Designing an antibody against CyaY

A tryptophan sits on one of the strands of CyaY, an iron-sulfur cluster assembly protein from a Betaproteobacteria bacterium, offering its broad ring to an antibody Fv. Every structure and binding effect described here was computed, not measured.

Target: MTETEFLDRAATVWDAIERKVDAWSRNDDTEVESGRHGPVLELEFPSGRKLVLNLQTPMQQIWLASPRGAFHFGWREGAWIDTRSGLDFWKVFLEQASLEAGQRLADTD

Starting Fv: VH: EVQLVESGGDLVKPGGSLKLSCAASGFTFSDYHMSWVRQTPDKRLEWVATIFDEEGYIYYPDTVKGRFTISRDNAKNTLYLQMSSLKSEDTAMYYCTRDHWGSPDRLNMMSYWGQGTSVTVSS VL: NIMMTQSPSSLAVSAGEKVTMNCKSSQSLLYGYFGGNFLAWYQQKPGQSPKLLIYWVSRRASGVPDRFTGSGSGTDFTLTISSVQTEDLAVYYCHQYDNSGRWTFGGGTKLEIK

Predicted starting complex, target first:
């Protein structure tokens, strides 16, 4: 995968996250604040706890950090897959976000 | 607590070689990108080398490429800088650093610097 | 390569005064489709190692007093100290990371207290 392809795929992920955050505000009554800082996307939940996403462009990975740990996702067979657990990015992300929100968050755009 | 302790700085003649070490403690060393940054006598900071948590990803500026080699031993929690073909412009304080934005410490994004080790290249 | 230029190179002020120092990059630090900027400020007191002061342009690192404020976007960035204290005697460096593993520092601004 080229660096341009990596960045294009990662941009799709960032955009999808922001759409989900907006939907959570409308449909799940959960006010999550998002902010972009170069390669970093920070999500702050009402508790003040955070999820941090970080581009690791030289490794072509997306990193997710939560209060419980860190996950490293590479593009593999058409999906973002954690290099250690083999878990799908979206399943991990929604689980971690739901834990921070104290409720199950919908997988809607 | 995070600690980074550099050693191996010395007075060396031009064309000489020197190996610097950085002993790390207080964190899971293998999870972090590590860098060397030097401070020249005029107080300018210059990036020297970066090694990712996977040894295959190593980066240098052109000023040291081909002369310096960064490496790490994760079993010993130690970062190294092998310097060769030393020049007078390599005279500096050499700092070991942990990447402040790529940290699995997820919430703090903090940069850690050692105390430095002094290298002087002089006839 | 991105070059970082700091100004002034040095200044001296009395305790309690407001100080502003500038950092300019040779290229925009806006991060393409992702947006935002990745710029940091470091403080180095005499005889000490550099210490992270500000990251993500304006976010104070843990333990950094409110008198330190970072701002800017694109090519022009500013560090402001609203009321200088005697312990603020240091050299201040701006720093950017281009996400390809390259670090670039400004030449520093030396702050002296009269």
């Amino acid at each position: 995968m080229t660096e341009t392809e990596f960045l294009d795929r990662a941009a799709t992920v960032w955009d999808a996250i922001e759409r989900k955050v907006d939907a959570w505000s409308r449909n799940d009554d959960t006010e999550v604040e998002s902010g972009r800082h170069g390669p970093v996307l920070e999500l702050e939940f009402p508790s003040g706890r955070k999820l941090v996403l970080n581009l690791q462009t030289p490794m072509q990975q997306i990193w997710l950090a939560s209060p419980r740990g860190a996950f490293h996702f590479g593009w593999r067979e058409g999906a973002w897959i954690d290099t250690r657990s083999g878990l799908d990015f979206w399943k991990v992300f929604l689980e971690q976000a739901s834990l921070e929100a104290g409720q199950r968050l919908a997988d809607t755009d | 607590e995070v600690q980074l302790v550099e050693s191996g700085g010395d007075l060396v003649k031009p064309g000489g070689s020197l190996k610097l070490s950085c002993a790390a403690s207080g964190f899971t060393f293998s999870d972090y990108h590590m860098s060397w940054v030097r401070q020249t006598p005029d107080k300018r900071l210059e990036w020297v080398a970066t090694i990712f948590d996977e040894e295959g990803y190593i980066y240098y500026p052109d000023t040291v490429k081909g002369r310096f080699t960064i490496s790490r031993d994760n079993a010993k929690n130690t970062l190294y800088l092998q310097m060769s073909s030393l020049k007078s412009e390599d005279t500096a304080m050499y700092y070991c650093t942990r990447d402040h934005w790529g940290s699995p410490d997820r919430l703090n994004m903090m940069s850690y610097w050692g105390q430095g080790t002094s290298v002087t290249v002089s006839s | 390569n991105i070059m970082m230029t700091q100004s002034p190179s040095s200044l001296a002020v009395s305790a309690g005064e407001k100080v502003t120092m500038n950092c300019k990059s040779s290229q925009s630090l806006l991060y393409g489709y992702f947006g935002g900027n990745f710029l940091a400020w470091y403080q180095q007191k005499p005889g000490q190692s550099p210490k992270l002061l500000i990251y993500w342009v304006s976010r104070r690192a843990s333990g950094v007093p409110d008198r330190f404020t970072g701002s800017g976007s694109g090519t022009d960035f500013t560090l402001t100290i609203s009321s200088v204290q005697t312990e603020d005697l240091a050299v201040y460096y701006c720093h950017q990371y281009d996400n390809s593993g390259r670090w670039t520092f400004g030449g520093g601004t030396k702050l002296e207290i009269k």

Numbering runs sequentially along each chain. Residues marked heavy or light belong to the antibody, and all others to the target. That tryptophan was Trp63. At the start, the heavy chain met it along with Pro58 and Met59, while the light chain covered the Gly38–Pro39 loop and the helix bearing Ala11. Each step was built on, and compared with, the current lead.

1. We begin with aspartate in place of heavy Glu54, which lay against Met59, and alanine in place of light Gly35, whose backbone hydrogen-bonded to that of Gly38. The pair was predicted to be damaging and was dropped. No reliable binding arrangement emerged. Glycine permits backbone angles that alanine resists, so the light loop may have been strained, though neither substitution was tested alone.

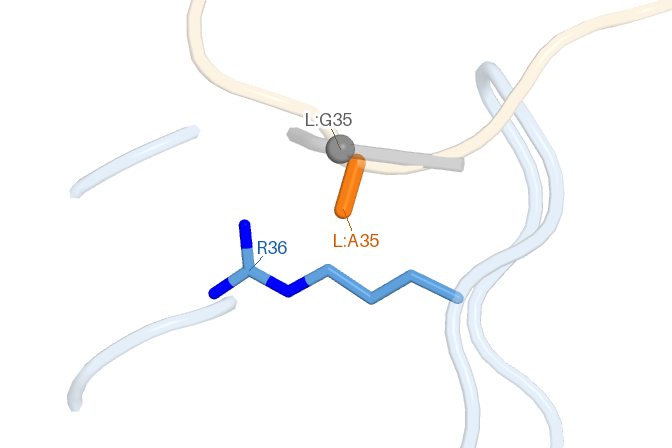
Alanine in place of light Gly35 near Arg36, with the old residue gray, the new one orange and the target blue. These views use one predicted model apiece and draw its polar contacts as dashes; only those that persist from model to model count as bonds in the text.

2. Next came leucine in place of heavy Phe52, which covered Pro58 and Met59, and isoleucine in place of light Phe38, which rested on Pro39. This variant underperformed in silico, and the starting design stayed. Light Ile38 still reached Pro39, but heavy Leu52 lost Pro58, and heavy Glu54 left Met59. Leucine was perhaps too short to span both target residues.

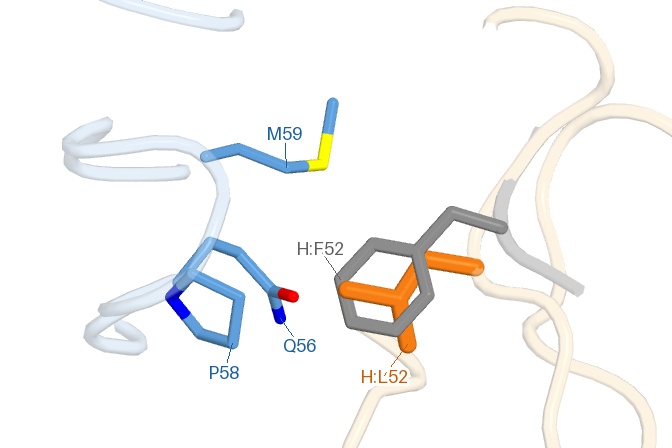
Leucine in place of heavy Phe52, with Gln56, Pro58 and Met59.

3. Phenylalanine went in place of light Tyr31, which lay over Gly38 and Pro39, and glutamine in place of light Asn37, which grazed His37 and Gly38. Together they were predicted to diminish binding sharply and were discarded. The complex could not be modelled with confidence, so contacts offer no explanation. Even removing a hydroxyl and adding a methylene may have disturbed this closely fitted loop.

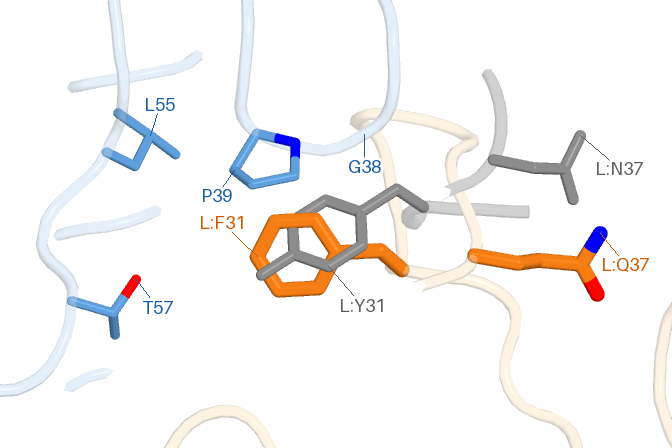
Phenylalanine in place of light Tyr31 and glutamine in place of light Asn37, with Gly38, Pro39, Leu55 and Thr57.

4. This step put isoleucine in place of heavy Asp53, which touched Trp63, and arginine in place of light Tyr33, which touched Ala11 and hydrogen-bonded to Arg36 through the backbone. The combination was predicted to be advantageous and became the current lead. Heavy Ile53 met both Met59 and Trp63, while light Arg33 kept the old contacts and added a salt bridge to Asp15. A greasy side chain beside greasy neighbors and a positive charge beside an acidic helix plausibly outweighed the backbone hydrogen bonds lost at heavy Trp101 and light Phe34.

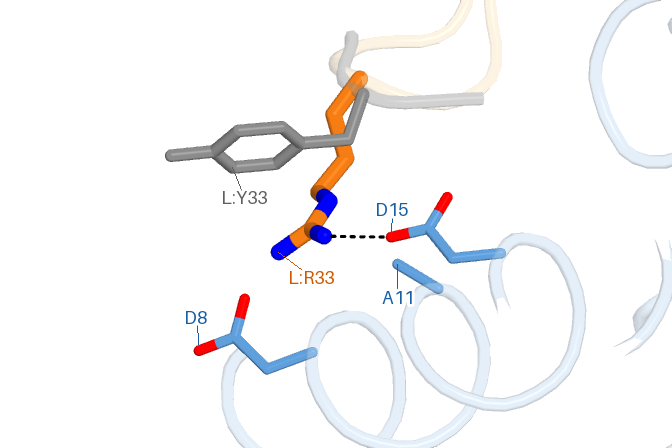
Arginine in place of light Tyr33, with Asp8, Ala11 and Asp15.

5. Heavy Phe52 and heavy Tyr57 both leaned on Pro58 and Met59. With arginine in place of the first and phenylalanine in place of the second, the design underperformed badly in silico and was set aside. Heavy Phe57 kept both contacts. Heavy Arg52 held Pro58 and hydrogen-bonded to Gln56 but lost Met59, and light Tyr31 lost a hydrogen bond to Thr57. Bringing charge onto this nonpolar patch was the likelier cost.

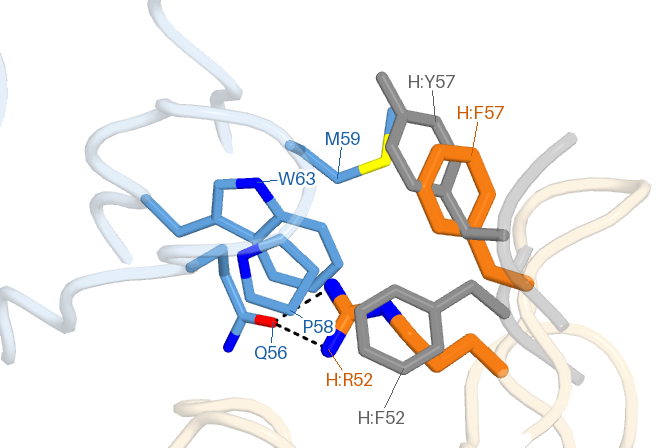
Arginine in place of heavy Phe52 and phenylalanine in place of heavy Tyr57, with Gln56, Pro58, Met59 and Trp63.

6. Here we had glycine in place of heavy His33, which hydrogen-bonded to Gln56 and touched Trp63, and isoleucine in place of light Phe34, which nestled among Leu7, Ala10, Ala11, Trp14 and Leu55. The pair was predicted to be severely damaging and went no further. Where the antibody sat became uncertain. Glycine removes a side chain entirely and isoleucine cannot match a flat ring, so each chain may have lost an anchor.

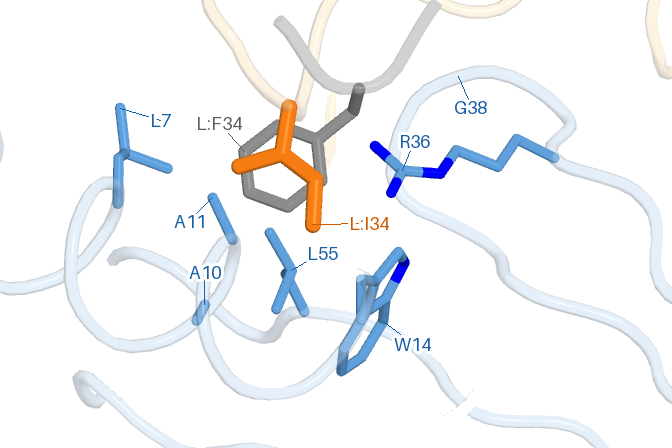
Isoleucine in place of light Phe34, with Leu7, Ala10, Ala11, Trp14, Arg36, Gly38 and Leu55.

7. Leucine was tried in place of light Gly36, which skimmed Arg36 and Gly38, with histidine in place of light Trp56, which lay across His37, Val40 and Glu42. Binding was predicted to diminish greatly, leaving the current lead standing. The model gave no trustworthy placement. Leucine may have crowded the loop, histidine may have covered too little of the strands, or both.

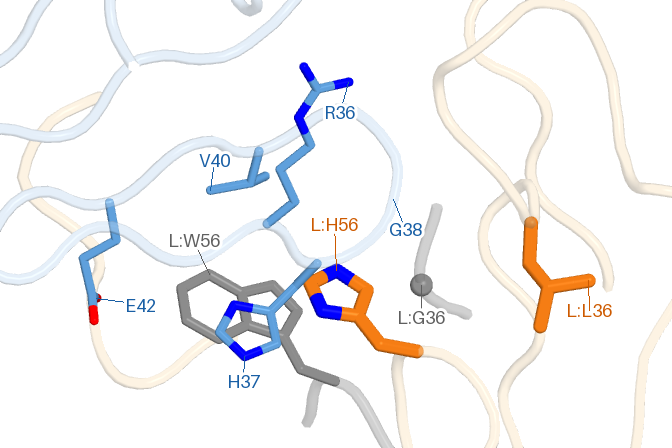
Histidine in place of light Trp56 and leucine in place of light Gly36, with Arg36, His37, Gly38, Val40 and Glu42.

8. Then came tryptophan in place of heavy Tyr59, now only brushing Pro58, and lysine in place of light Arg59, which formed a salt bridge with Glu42 close to the like-charged Lys50. The variant underperformed in silico and was not kept. Heavy Trp59 settled onto Pro58, and light Lys59 retained both charge relationships. A salt bridge between heavy Asp31 and Arg84 disappeared, but the local contacts did not explain the decline.

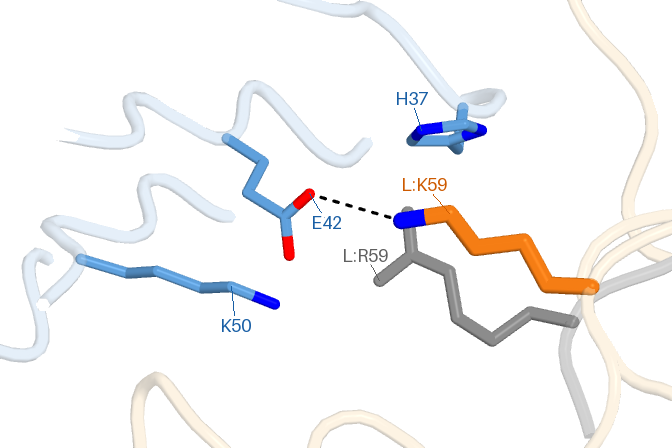
Lysine in place of light Arg59, with His37, Glu42 and Lys50.

9. Methionine went in place of heavy Phe52, over Pro58 and Met59, and leucine in place of light Asn99, which touched Pro39 and hydrogen-bonded to Asn54 and the Leu55 backbone. The pair was predicted to be tolerated, without displacing the current lead. Heavy Met52 reached both partners, suggesting that a long nonpolar chain could stand in for the ring. Light Leu99 merely grazed Leu7 and Thr57, a loss perhaps offset by new hydrogen bonds from heavy Glu54 to Gln61 and heavy Trp101 to Asn54.

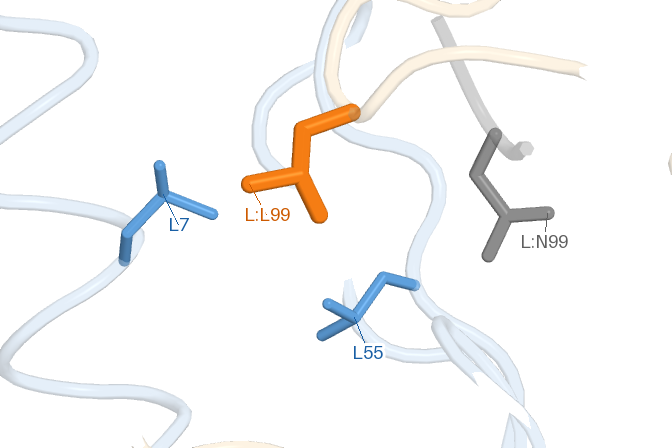
Leucine in place of light Asn99, with Leu7 and Leu55, the old binder laid onto the new pose.

10. This step set alanine in place of heavy Ile53, which met Met59 and Trp63, and leucine in place of heavy Tyr57, which covered Pro58 and Met59. It was predicted to diminish binding and was rejected. Heavy Leu57 kept both partners, whereas heavy Ala53 made no lasting contact. Despite added contacts from heavy Glu54 and heavy Trp101, a methyl group was probably too small to serve beside Trp63.

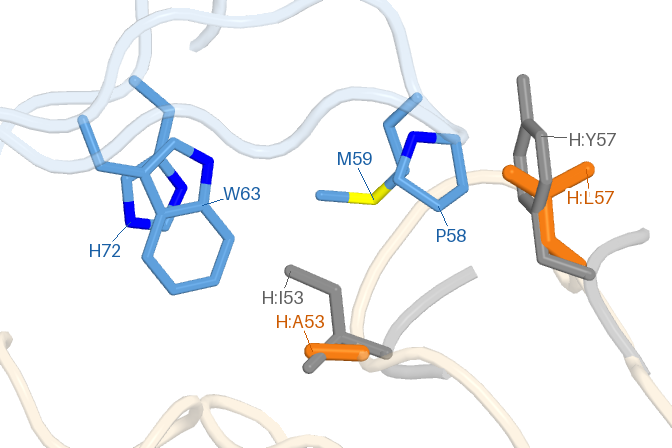
Leucine in place of heavy Tyr57 and alanine in place of heavy Ile53, with Pro58, Met59, Trp63 and His72.

11. Histidine in place of light Phe38, which rested on Pro39, was joined by arginine in place of light Ser100, which brushed Pro58. In silico, the result underperformed the current lead, which stayed. Light Arg100 gained a salt bridge to Glu3, but light His38 scarcely reached Pro39, light Tyr31 left Gly38 and light Trp56 left Glu42. Looser packing around the target loop may have cost more than the charge pair returned.

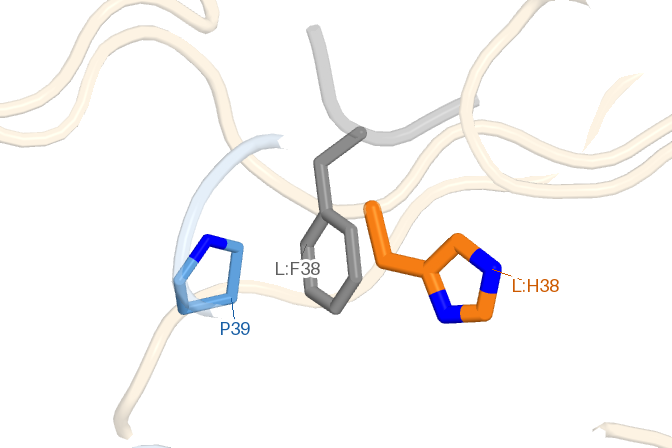
Histidine in place of light Phe38, with Pro39.

12. Leucine went in place of heavy Arg106, which in the current lead lay against Val52, and aspartate in place of light Asn99, with its Pro39 contact and hydrogen bonds to Asn54 and Leu55. These were predicted to boost binding, and both were carried forward. Heavy Leu106 covered Val52 and Asn54, while light Asp99 kept Pro39 and hydrogen-bonded to Thr57, which light Tyr31 released. Heavy Glu54 also bonded to Gln61. Leucine plausibly suited the valine surface better than a charged group, though the credit cannot be divided.

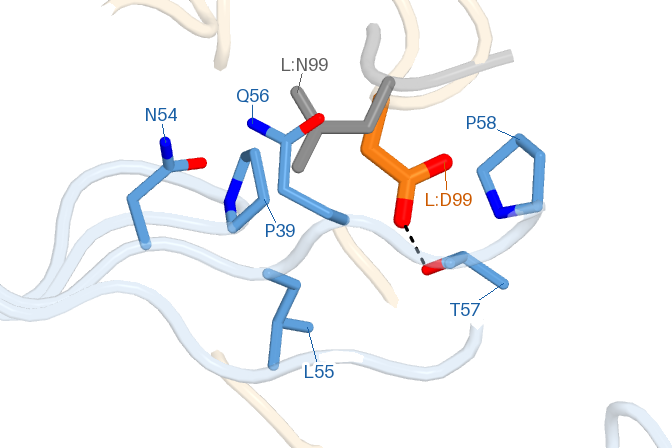
Aspartate in place of light Asn99, with Pro39, Asn54, Leu55, Gln56, Thr57 and Pro58.

13. We then had asparagine in place of light Tyr31, over Gly38 and Pro39, and alanine in place of light Trp56, across His37, Val40 and Glu42. The substitutions were predicted to be damaging, and neither was retained. Light Asn31 fell out of contact, light Ala56 only skimmed His37, and light Asp99 lost Pro39. Light Arg59 moved onto His37, but apparently could not make up for the missing rings.

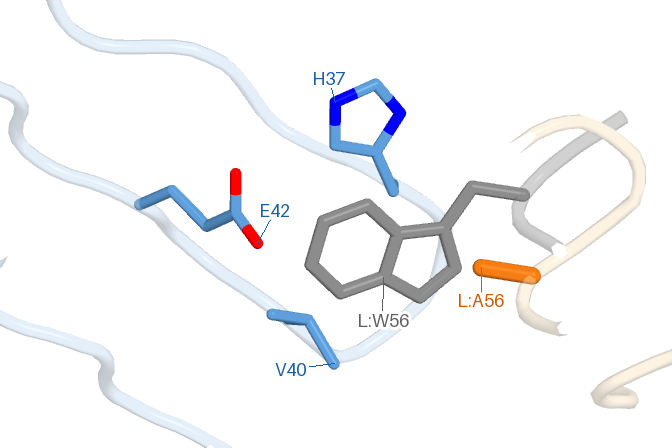
Alanine in place of light Trp56, with His37, Val40 and Glu42.

14. Phenylalanine in place of heavy Tyr57, against Pro58 and Met59, came with alanine in place of heavy Ser103, which grazed Trp63. The predicted effect was neutral, so the current lead remained. Heavy Phe57 kept both contacts, and heavy Ala103 brushed Ala65. The tyrosine hydroxyl therefore seemed dispensable, which pointed further toward the arginine as the trouble in step 5.

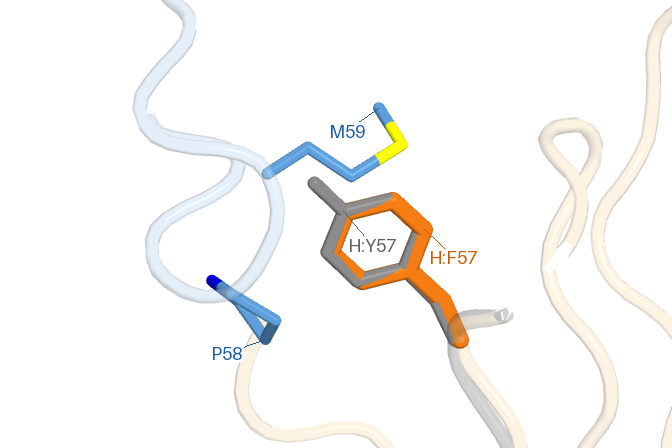
Phenylalanine in place of heavy Tyr57, with Pro58 and Met59.

15. Aspartate went in place of heavy Glu54, which touched Met59 and hydrogen-bonded to Gln61, and tyrosine in place of light Ser100, which just reached Pro58. This design outperformed the current lead in silico and replaced it. Light Tyr100 lay against Pro58 and hydrogen-bonded to Glu3, whereas heavy Asp54 kept only a faint touch on Met59 and light Asp99 left Pro39. Tyrosine, offering a ring to the proline and a hydroxyl to the acid, was the likelier contributor. The aspartate's acceptance here also cast suspicion on light Ala35 in step 1.

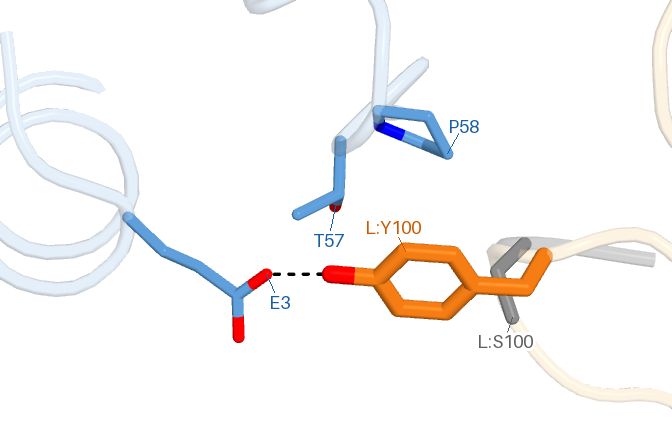
Tyrosine in place of light Ser100, with Glu3, Thr57 and Pro58.

16. Serine was placed instead of heavy Gly56 and aspartate in place of heavy Ser111, neither of which had a persistent target contact. The pair was predicted to diminish binding and was dropped. Neither new residue engaged the target, and light Phe34 even regained its backbone hydrogen bond to Arg36. The contacts left this result unexplained.

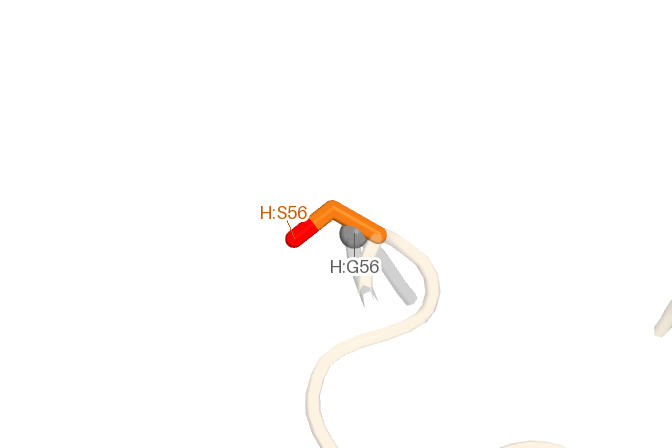
Serine in place of heavy Gly56, with no target residue close enough to draw.

17. Serine in place of heavy Gly56 returned, now with proline in place of heavy His100, again at positions clear of the target. The combination was predicted to be tolerated, and the current lead stayed. Both remained out of contact, while light Tyr100 added a contact with Thr57. By inference, heavy Asp111 was the likelier liability in step 16, perhaps through an effect on loop shape.

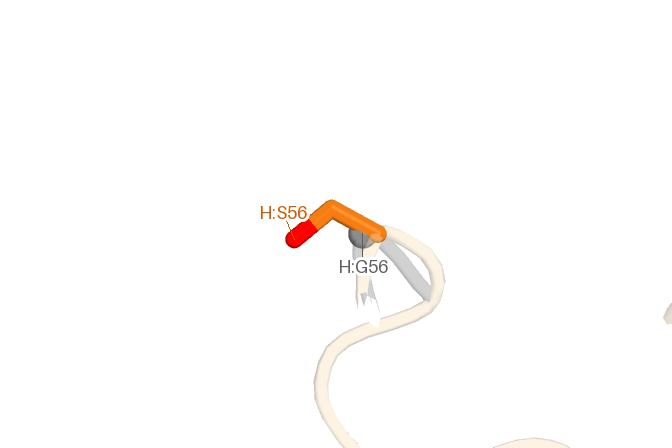
Serine in place of heavy Gly56, again with no target residue within drawing range.

The best design overall came from step 15. It carried heavy Ile53, Asp54 and Leu106 and light Arg33, Asp99 and Tyr100, and it far outperformed the start in silico, with a confidently modelled interface.

Final Fv: VH: EVQLVESGGDLVKPGGSLKLSCAASGFTFSDYHMSWVRQTPDKRLEWVATIFIDEGYIYYPDTVKGRFTISRDNAKNTLYLQMSSLKSEDTAMYYCTRDHWGSPDLLNMMSYWGQGTSVTVSS VL: NIMMTQSPSSLAVSAGEKVTMNCKSSQSLLYGRFGGNFLAWYQQKPGQSPKLLIYWVSRRASGVPDRFTGSGSGTDFTLTISSVQTEDLAVYYCHQYDDYGRWTFGGGTKLEIK

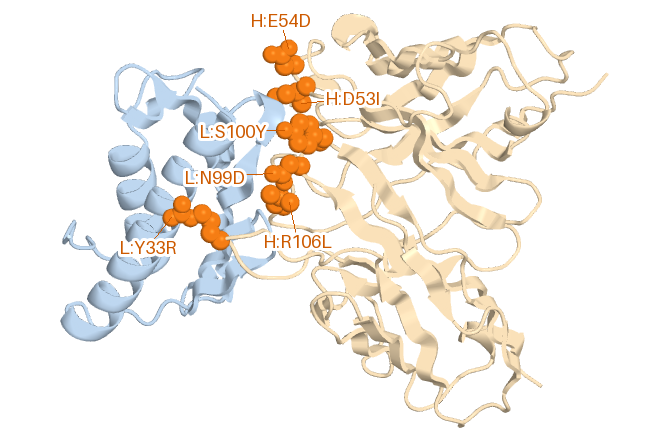
The final complex, with the target pale blue, the binder pale orange and side chains that differ from the start as orange spheres.

So what did this target want? With substitutions made in pairs, individual preferences remain inferences. On the heavy chain, the predictions favored nonpolar cover: phenylalanine or methionine at 52 and an aromatic ring at 57 over Pro58 and Met59, isoleucine at 53 against Trp63, and leucines at 106 and 107 around Val52. Heavy His33 supplied a hydrogen bond to Gln56.

On the light chain, they favored keeping Phe34 in the pocket by Trp14, Tyr31 over Pro39 and Trp56 across Val40, with Tyr100 joining Pro58 to Glu3. Charge worked where it had a partner: light Arg33 by the acidic helix, pairing with Asp8 in the final model, light Arg59 by Glu42, and light Asp99 hydrogen-bonded to Thr57.

The predictions argued against charge at heavy 52, against shrinking heavy His33, heavy Ile53 or the light chain's aromatic anchors, and against adding bulk at light Gly35 and Gly36, where the antibody's backbone ran close to the target's.